User: How does this starting nanobody sit on its target, an RTX toxin-activating lysine-acyltransferase from Pseudomonadota?

Target: MHFGNLEIIAPEQFDEPWNEATVFGSAVWLWMQSAVHRDAPLHTLSALLLPAIKQRQFMLASEQGTPVFYMAWMNLSAEAERRYLDNPPVCMPEADWNSGERLWISDWVAPFGHTRQLSKLVLGRLWAQRIGRHLGHRGNERGLSVKTWQGIGVLPAEARAWFATHPLLQVS

Starting nanobody: QLQLVESGGGLVQAGGSMRLSCAASRNIVISIMGWHRQAPGKQRELVAKIKADYINYADSVKGRFTISRDNTKNTVYLQMNSLKVEDTAVYYCAAVSYFSGHPYWGQGTQVTVSS

Modelled complex:
């Protein structure tokens, strides 16, 4: 699939041929270009990249044959969401990655500045009717926090209703 | 390379209050920050931890201690109220790397609660 200059591999959305090893290699290459990811220990590749790729829960973008963007997501049950929030993500069992309906962006790798462009594709087109969360730690925020997002086709009242029926479990 | 810098320990009377602080010396992606303590002759135990909006306390401190995080400074705090002599320990800041799950520890700060 093409979006402007970008060639997109997204098996959940499109039935085009793709290669698991090629996507894995491209994601690793993008991690090496990212200051946040490049010092990750080798074991994180199998724990954080492979579950998403094997379950087709990723998108890879390339510009003139060069990888420029990778994202991955999880579909969590309430129980899997608790484990994700209580533990480091490398501890998540593979089965948790597709265990329910609570959508979480687990990785967003845009080392060459494509975030704005790919956000238009993701939230404006591919996930226009989707609602979810992610852990944020960029910009002015120095620690992780839960952030929410919604596709352009989701009304604020619809998003509020969905989050009201899918609350994060609180520990007092 | 990651350094956790603790501050705020010392001597306090029973029933008193004390606030511990811990700052990471560089920006890395940290999934969990928290506090552990080790009393003389005992094993190190979890006191409190925080990840995003999720907080866990040890039963022995629940209702008396409060953990919080300053998202703008990568700093975690432990507010300790209604202190007891049994809270006397070395308190260690801990941070868990997002990508590896590997724990990093501070040098520890002594908290002494006198009767």
């Amino acid at each position: 699939m093409h979006f402007g200059n970008l060639e997109i591999i997204a098996p959940e959305q499109f039935d085009e041929p793709w290669n698991e090893a090629t996507v894995f290699g491209s994601a690793v290459w993008l991690w090496m270009q990212s200051a946040v990811h490049r010092d990750a220990p080798l074991h994180t590749l199998s724990a954080l990249l492979l579950p998403a790729i094997k379950q087709r829960q990723f998108m890879l973008a390339s510009e003139q044959g060069t990888p420029v963007f990778y994202m991955a997501w999880m579909n969590l049950s309430a129980e899997a969401e608790r484990r994700y929030l209580d533990n480091p993500p490398v501890c998540m069992p593979e089965a948790d990655w597709n265990s329910g309906e609570r959508l979480w962006i687990s990785d967003w790798v845009a080392p060459f500045g494509h975030t704005r462009q790919l956000s238009k594709l993701v939230l404006g087109r591919l996930w226009a009717q989707r609602i979810g969360r992610h852990l944020g730690h960029r910009g002015n925020e120095r620690g992780l926090s839960v952030k929410t997002w919604q596709g352009i086709g989701v009304l604020p009242a619809e998003a509020r209703a969905w989050f009201a029926t899918h609350p994060l479990l609180q520990v007092s | 390379q990651l350094q956790l810098v603790e501050s705020g320990g010392g001597l306090v009377q029973a029933g008193g209050s004390m606030r511990l602080s811990c700052a990471a010396s560089r920006n890395i992606v940290i999934s969990i920050m928290g506090w552990h303590r080790q009393a003389p002759g005992k094993q190190r135990e979890l006191v409190a931890k925080i990840k995003a909006d999720y907080i866990n306390y040890a039963d022995s401190v629940k209702g008396r201690f409060t953990i919080s995080r300053d998202n703008t400074k990568n700093t975690v705090y432990l507010q300790m109220n209604s202190l007891k002599v049994e809270d006397t320990a070395v308190y260690y800041c801990a941070a868990v790397s997002y990508f590896s799950g590997h724990p990093y520890w501070g040098q520890g700060t002594q908290v002494t609660v006198s009767s």

Advisor: Every structure and outcome here is computed, with no experimental confirmation. Numbering runs sequentially along each chain, not by an antibody scheme.

In the binder's CDR1, Ile32 rests on target Asn87 and Pro88. In CDR2, Lys49 hydrogen-bonds to the target backbone at Asp86, and Lys51 does so at Tyr84 and Asn87. In CDR3, Tyr98 lies against target Pro89 and Leu144, while Phe99 nestles among target Trp31, Val36, His37, Ala40 and Leu48.

User: Is K51I with F99I expected to increase affinity?

Advisor: No, a large decrease is expected. Isoleucine can supply neither binder Lys51's hydrogen bonds nor Phe99's broad ring. The variant has no reliable placement on the target, and the two swaps cannot be judged separately.

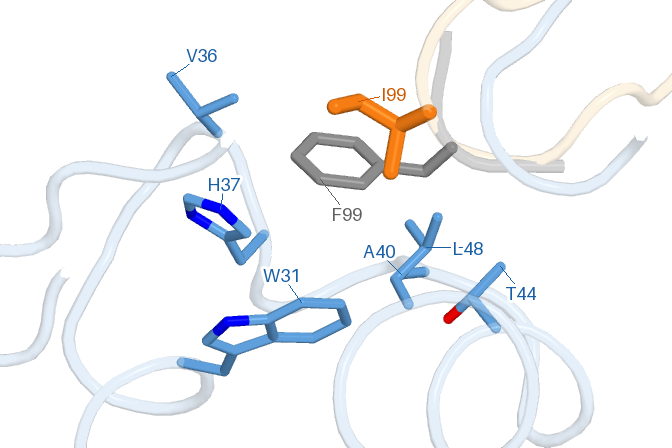
F99I is shown with the old side chain gray, the new one orange, and target residues including Val36, His37 and Leu48 blue. Only one of the repeated predictions is pictured each time, with dashes for its possible hydrogen bonds; only those that persist from model to model count as bonds in the text.

User: Judge I30Y with Y98T: does binding drop?

Advisor: Yes, predicted binding drops. Binder Ile30 only grazes target Leu144, whereas Tyr98 covers both Leu144 and Pro89, a span threonine is probably too short for. The new arrangement is uncertain, so either swap could be responsible.

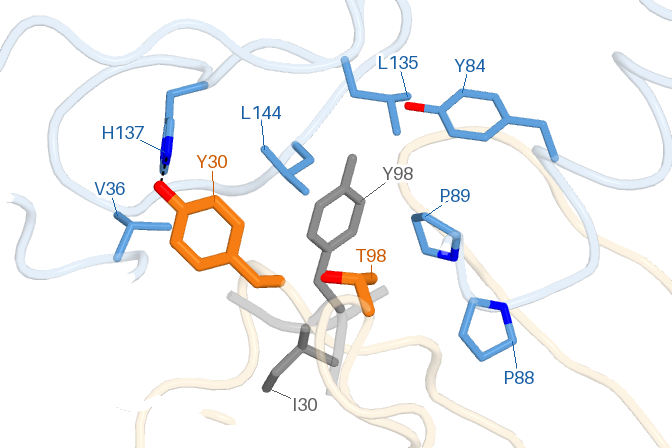
Y98T and I30Y appear with target Val36, Pro89, His137 and Leu144.

User: Does I30L make this a weaker binder?

Advisor: Yes, it is predicted to be weaker. Leucine keeps the greasy character with different branching. No dependable pose emerges, and the old glancing contact with target Leu144 does not explain the loss.

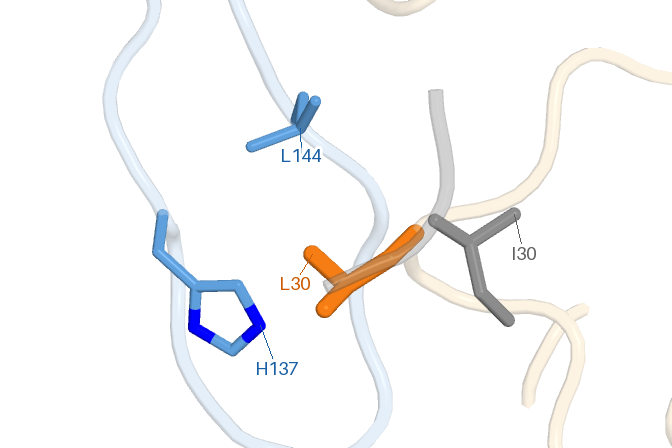
I30L is shown beside target His137 and Leu144.

User: Evaluate Y54D with N56S: better, worse or equivalent?

Advisor: A worse binder, as modelled. Binder Tyr54 leans on target Leu85, Asp86 and Leu169, while Asn56 skims target Asp86 and Val171. The new contacts are unresolved, but aspartate may sacrifice packing and repel target Asp86.

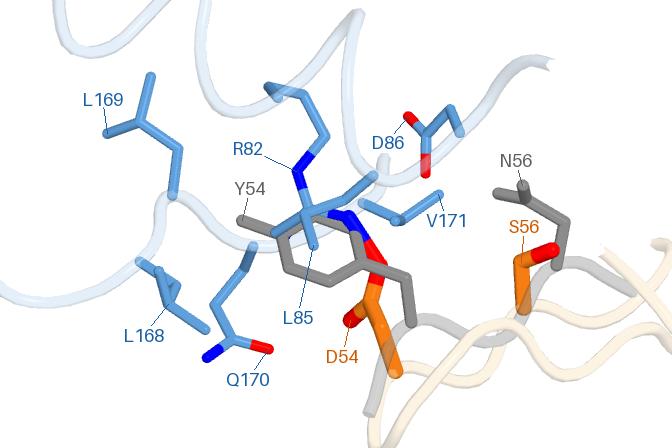
Y54D and N56S appear with target Leu85, Asp86, Leu169 and Val171.

User: Suppose I introduce I30Y alone. What happens to binding?

Advisor: Predicted binding increases greatly, and this becomes the working design. Where isoleucine hardly reached target Leu144, tyrosine packs against Leu144 and Val36 and hydrogen-bonds to His137. A long ring with a polar tip seems to suit this partly greasy, partly polar patch.

Elsewhere, the backbones of binder Tyr98 and Phe99 gain hydrogen bonds to target Val90 and Thr44 respectively, though some contacts go, including binder Asn71's bond to target Arg142. The result also points to Y98T as the liability in the earlier pair.

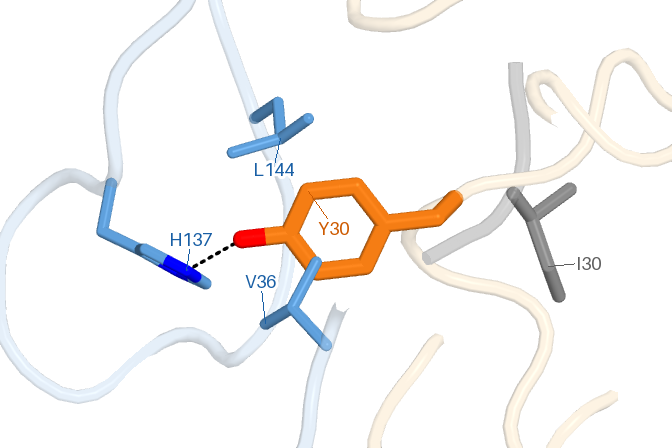
I30Y is shown with target Val36, His137 and Leu144.

User: Is Y30F with S100D likely to gain or lose affinity?

Advisor: It is predicted to lose a great deal, with no trustworthy pose. Phenylalanine lacks the hydroxyl that bonds to target His137, and aspartate adds charge where binder Ser100 meets target Pro41. Either could hurt.

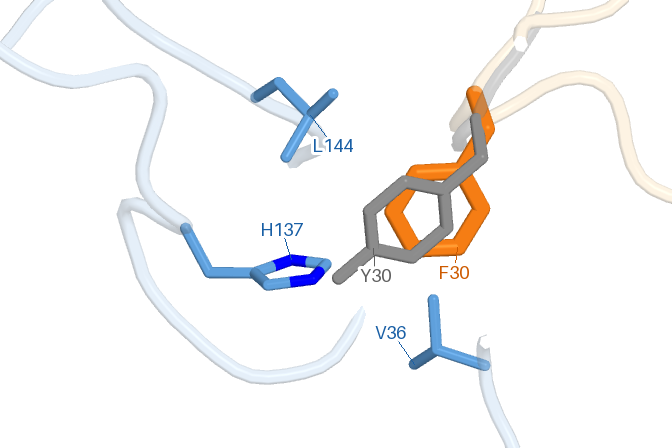
Y30F appears beside target Val36, His137 and Leu144.

User: Should Y54K increase affinity?

Advisor: No, a large decrease is expected. In the working design, Tyr54 contacts target Leu85 and Gln170 and hydrogen-bonds to the backbone of Leu169. Lysine trades these for a salt bridge with target Asp86, and binder Lys49 stops packing against that aspartate. The charge pair apparently cannot repay the lost packing.

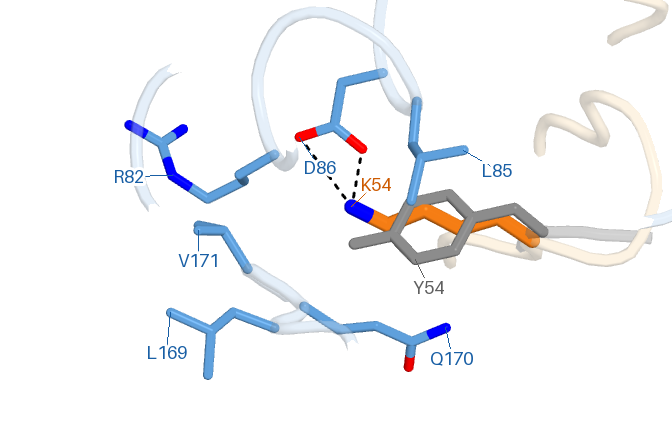
Y54K is shown with target Leu85, Asp86, Leu169 and Gln170.

User: Judge V29A with D53E: does binding drop?

Advisor: Yes, it drops sharply in the prediction, and the placement is unclear. Binder Val29 rests on target Leu144, while Asp53 touches target Ser145 and bonds to the backbone of Val146. Alanine may be too small for the first role, or glutamate too long for the second.

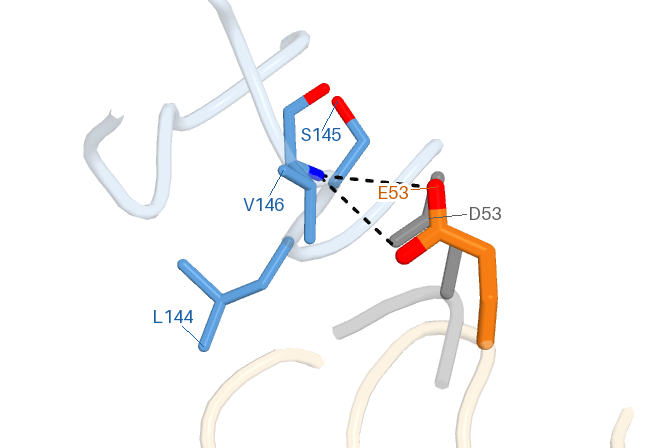
D53E appears alongside target Leu144, Ser145 and Val146.

User: Might V29W with Y30M weaken the binder?

Advisor: Yes, it is modelled as much weaker. Tryptophan leaves valine's spot on target Leu144 for His137, Asn140 and Gly143. Methionine still covers target Val36 and Leu144 but loses the His137 hydrogen bond, and binder Tyr98's bond to target Val90 also goes. Added bulk seems a poor substitute for the previous fit.

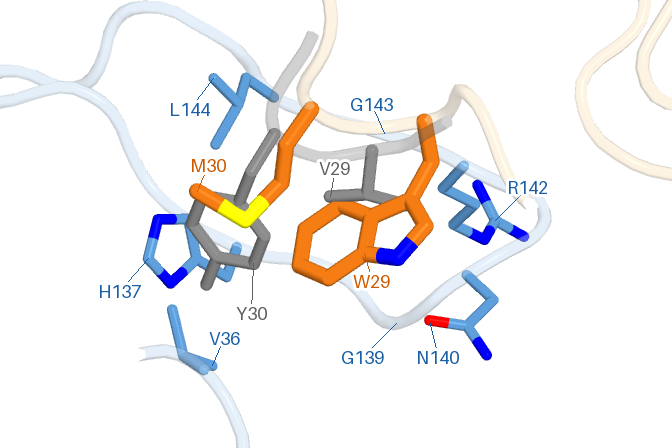
V29W and Y30M are shown with target Val36, His137, Asn140, Gly143 and Leu144.

User: Is K51M better, worse or equivalent?

Advisor: Far worse for predicted binding. Methionine keeps contact with target Leu85 and reaches Leu135, but gives up the hydrogen bonds to the Tyr84 and Asn87 backbone. Binder Val29 and Asp53 lose contacts too. Lysine's amino group, a good donor for backbone carbonyls, probably anchors this region.

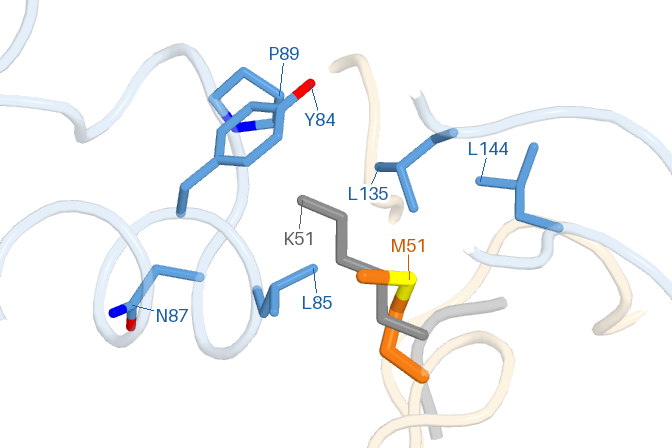
K51M appears among target Tyr84, Leu85, Asn87 and Leu135.

User: What happens if I introduce Y30F with D53N?

Advisor: Computed binding decreases steeply, leaving no credible pose. The hydroxyl facing target His137 disappears, as does the binder's negative charge beside the target's Val146 backbone. Both variants containing Y30F fare badly, but neither isolates it.

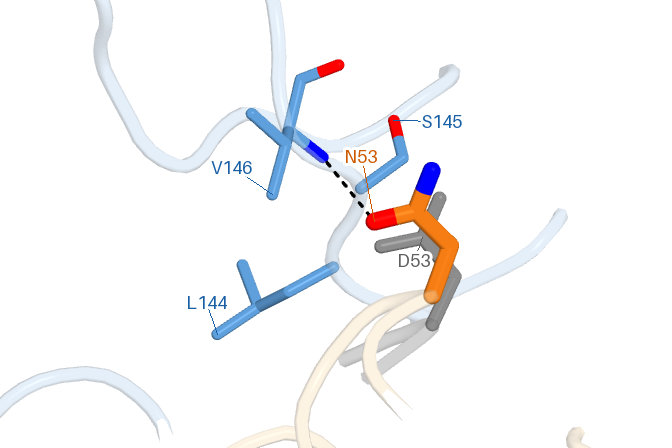
D53N is shown beside target Leu144, Ser145 and Val146.

User: Assess Y98M: a gain or loss of affinity?

Advisor: A loss is predicted. Methionine retains target Leu144 but loses Pro89 and the backbone bond with Val90, and neighbouring binder Phe99 slips off target Ala40 and Leu48. Aromatic rings stack well on proline, so a ring here may steady CDR3.

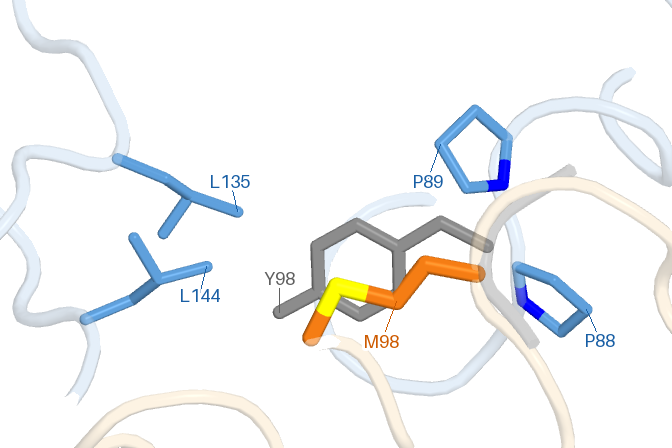
Y98M appears with target Pro88, Pro89, Leu135 and Leu144.

User: Is Y98V with G101F expected to raise affinity?

Advisor: No, a large fall is expected. Valine removes the ring lying on target Pro89, while phenylalanine adds bulk where binder Gly101 brushes target Pro88, Val90 and Cys91. Lost packing and crowding are both plausible, but the geometry is too uncertain to tell.

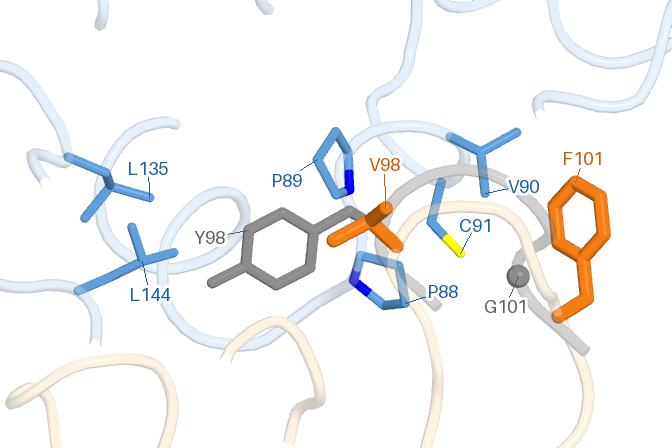
Y98V and G101F are shown with target Pro88, Pro89, Val90, Cys91 and Leu144.

User: Does binding drop with S97T?

Advisor: Yes, modelled binding drops heavily, and the nanobody finds no settled position. Binder Ser97 scarcely meets target Pro88, so contacts do not explain this. The extra methyl might disturb the loop's shape.

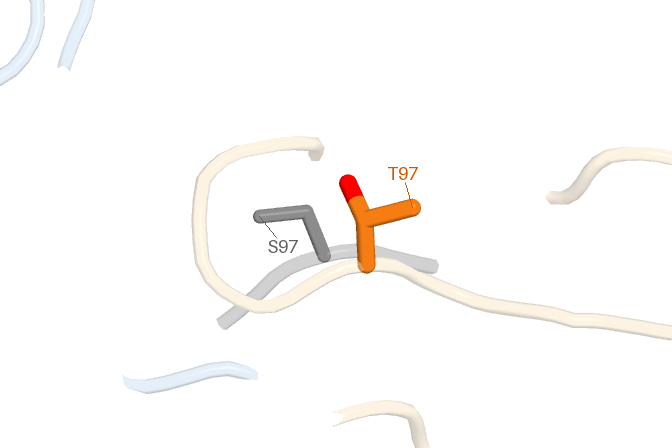
S97T is shown with no target residue close enough to draw.

User: Could you tell me whether N27Y makes a weaker binder?

Advisor: Yes, far weaker by prediction. Binder Asn27 has no lasting target contact in the working design, and the tyrosine variant cannot be placed reliably, so the cause is unclear.

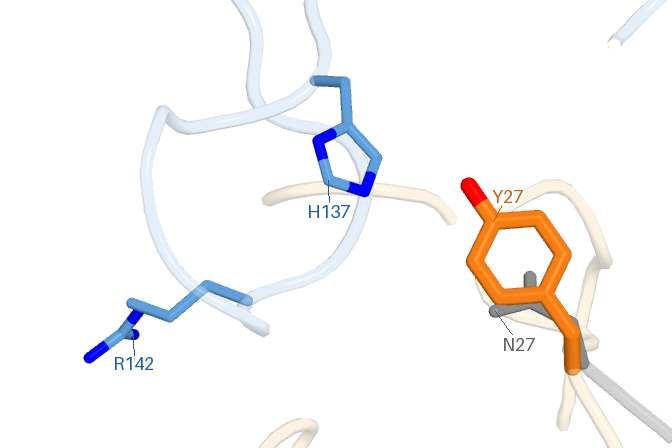
N27Y appears with target His137 and Arg142.

User: Evaluate Y54V with Y98W: better, worse or equivalent?

Advisor: A better binder, as predicted, and both swaps join the working design. Tryptophan keeps tyrosine's contacts with target Pro89, Leu144 and Val90, and its larger ring also reaches Leu135. Valine holds on to target Leu85 but releases Leu169 and Gln170, and binder Tyr30 loses its bond to target His137. Wider hydrophobic coverage may outweigh those losses, though neither swap is tested alone.

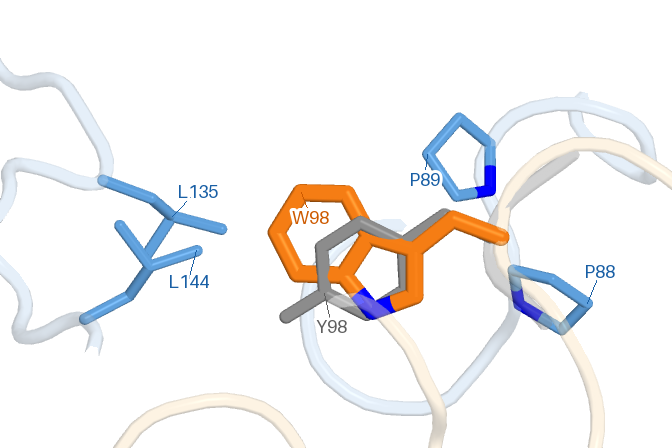
Y98W is shown with target Pro88, Pro89, Leu135 and Leu144.

User: Say I add I32V and I55T. What happens to binding?

Advisor: Predicted binding increases, and both are carried forward. Valine sits on target Asn87 and Pro88 as isoleucine did. Binder Ile55 had no consistent contact, and threonine only brushes target Gln170. Binder Tyr30 regains its bond to target His137, suggesting a subtle resettling that cannot be assigned to either swap.

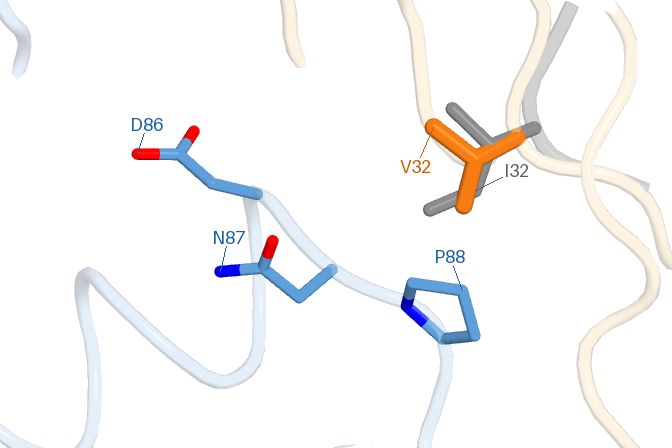
I32V appears beside target Asp86, Asn87 and Pro88.

User: Is D53A with S97T likely to gain or lose affinity?

Advisor: A large loss is expected, with no convincing pose. Binder Asp53 lies along target Leu144 and Ser145, and alanine cannot make its side-chain bond to the Val146 backbone. However, S97T is damaging alone, so alanine's share is unknown.

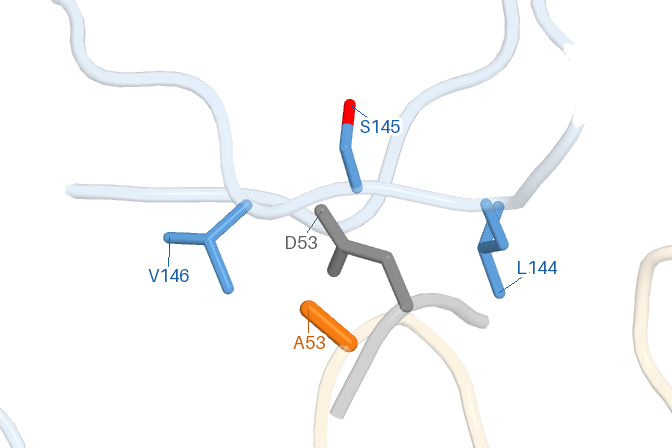
D53A is shown alongside target Leu144, Ser145 and Val146.

User: Which design ranks highest overall?

Advisor: The one carrying I30Y, I32V, Y54V, I55T and Y98W. It is predicted to bind far better than the start, with a confidently modelled interface.

Final nanobody: QLQLVESGGGLVQAGGSMRLSCAASRNIVYSVMGWHRQAPGKQRELVAKIKADVTNYADSVKGRFTISRDNTKNTVYLQMNSLKVEDTAVYYCAAVSWFSGHPYWGQGTQVTVSS

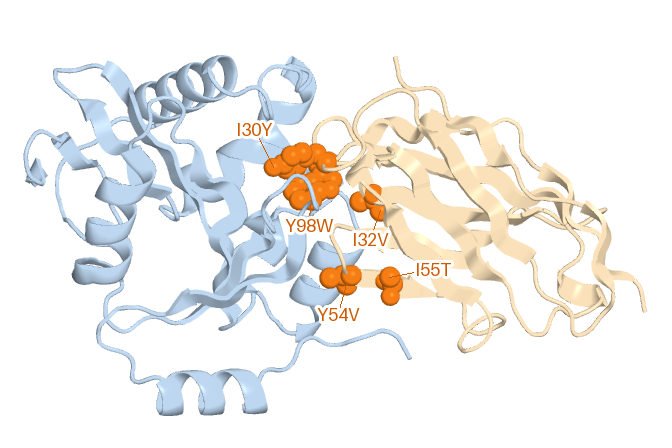
The final complex shows the target pale blue, the binder pale orange, and side chains that differ from the start as orange spheres.

User: What does this target want from a binder?

Advisor: The predictions favor aromatic side chains around target Leu144: tyrosine at binder position 30, reaching target Val36 and His137, and tryptophan or tyrosine at 98, against target Pro89. Binder Phe99 covers the patch around target Ala40 and Leu48, though it is never changed alone.

In CDR2 they favor lysine at 51 and probably aspartate at 53, both bonding to the target backbone, plus an uncharged side chain at 54 that can pack against target Leu85. Binder Val32 and Thr55 are favored as a pair.

They disfavor charge at binder position 54, aliphatic replacements at 51, and losing the ring at 30 or 98. They also favor keeping binder Asn27 and Ser97, where the swaps tried are costly despite little direct contact.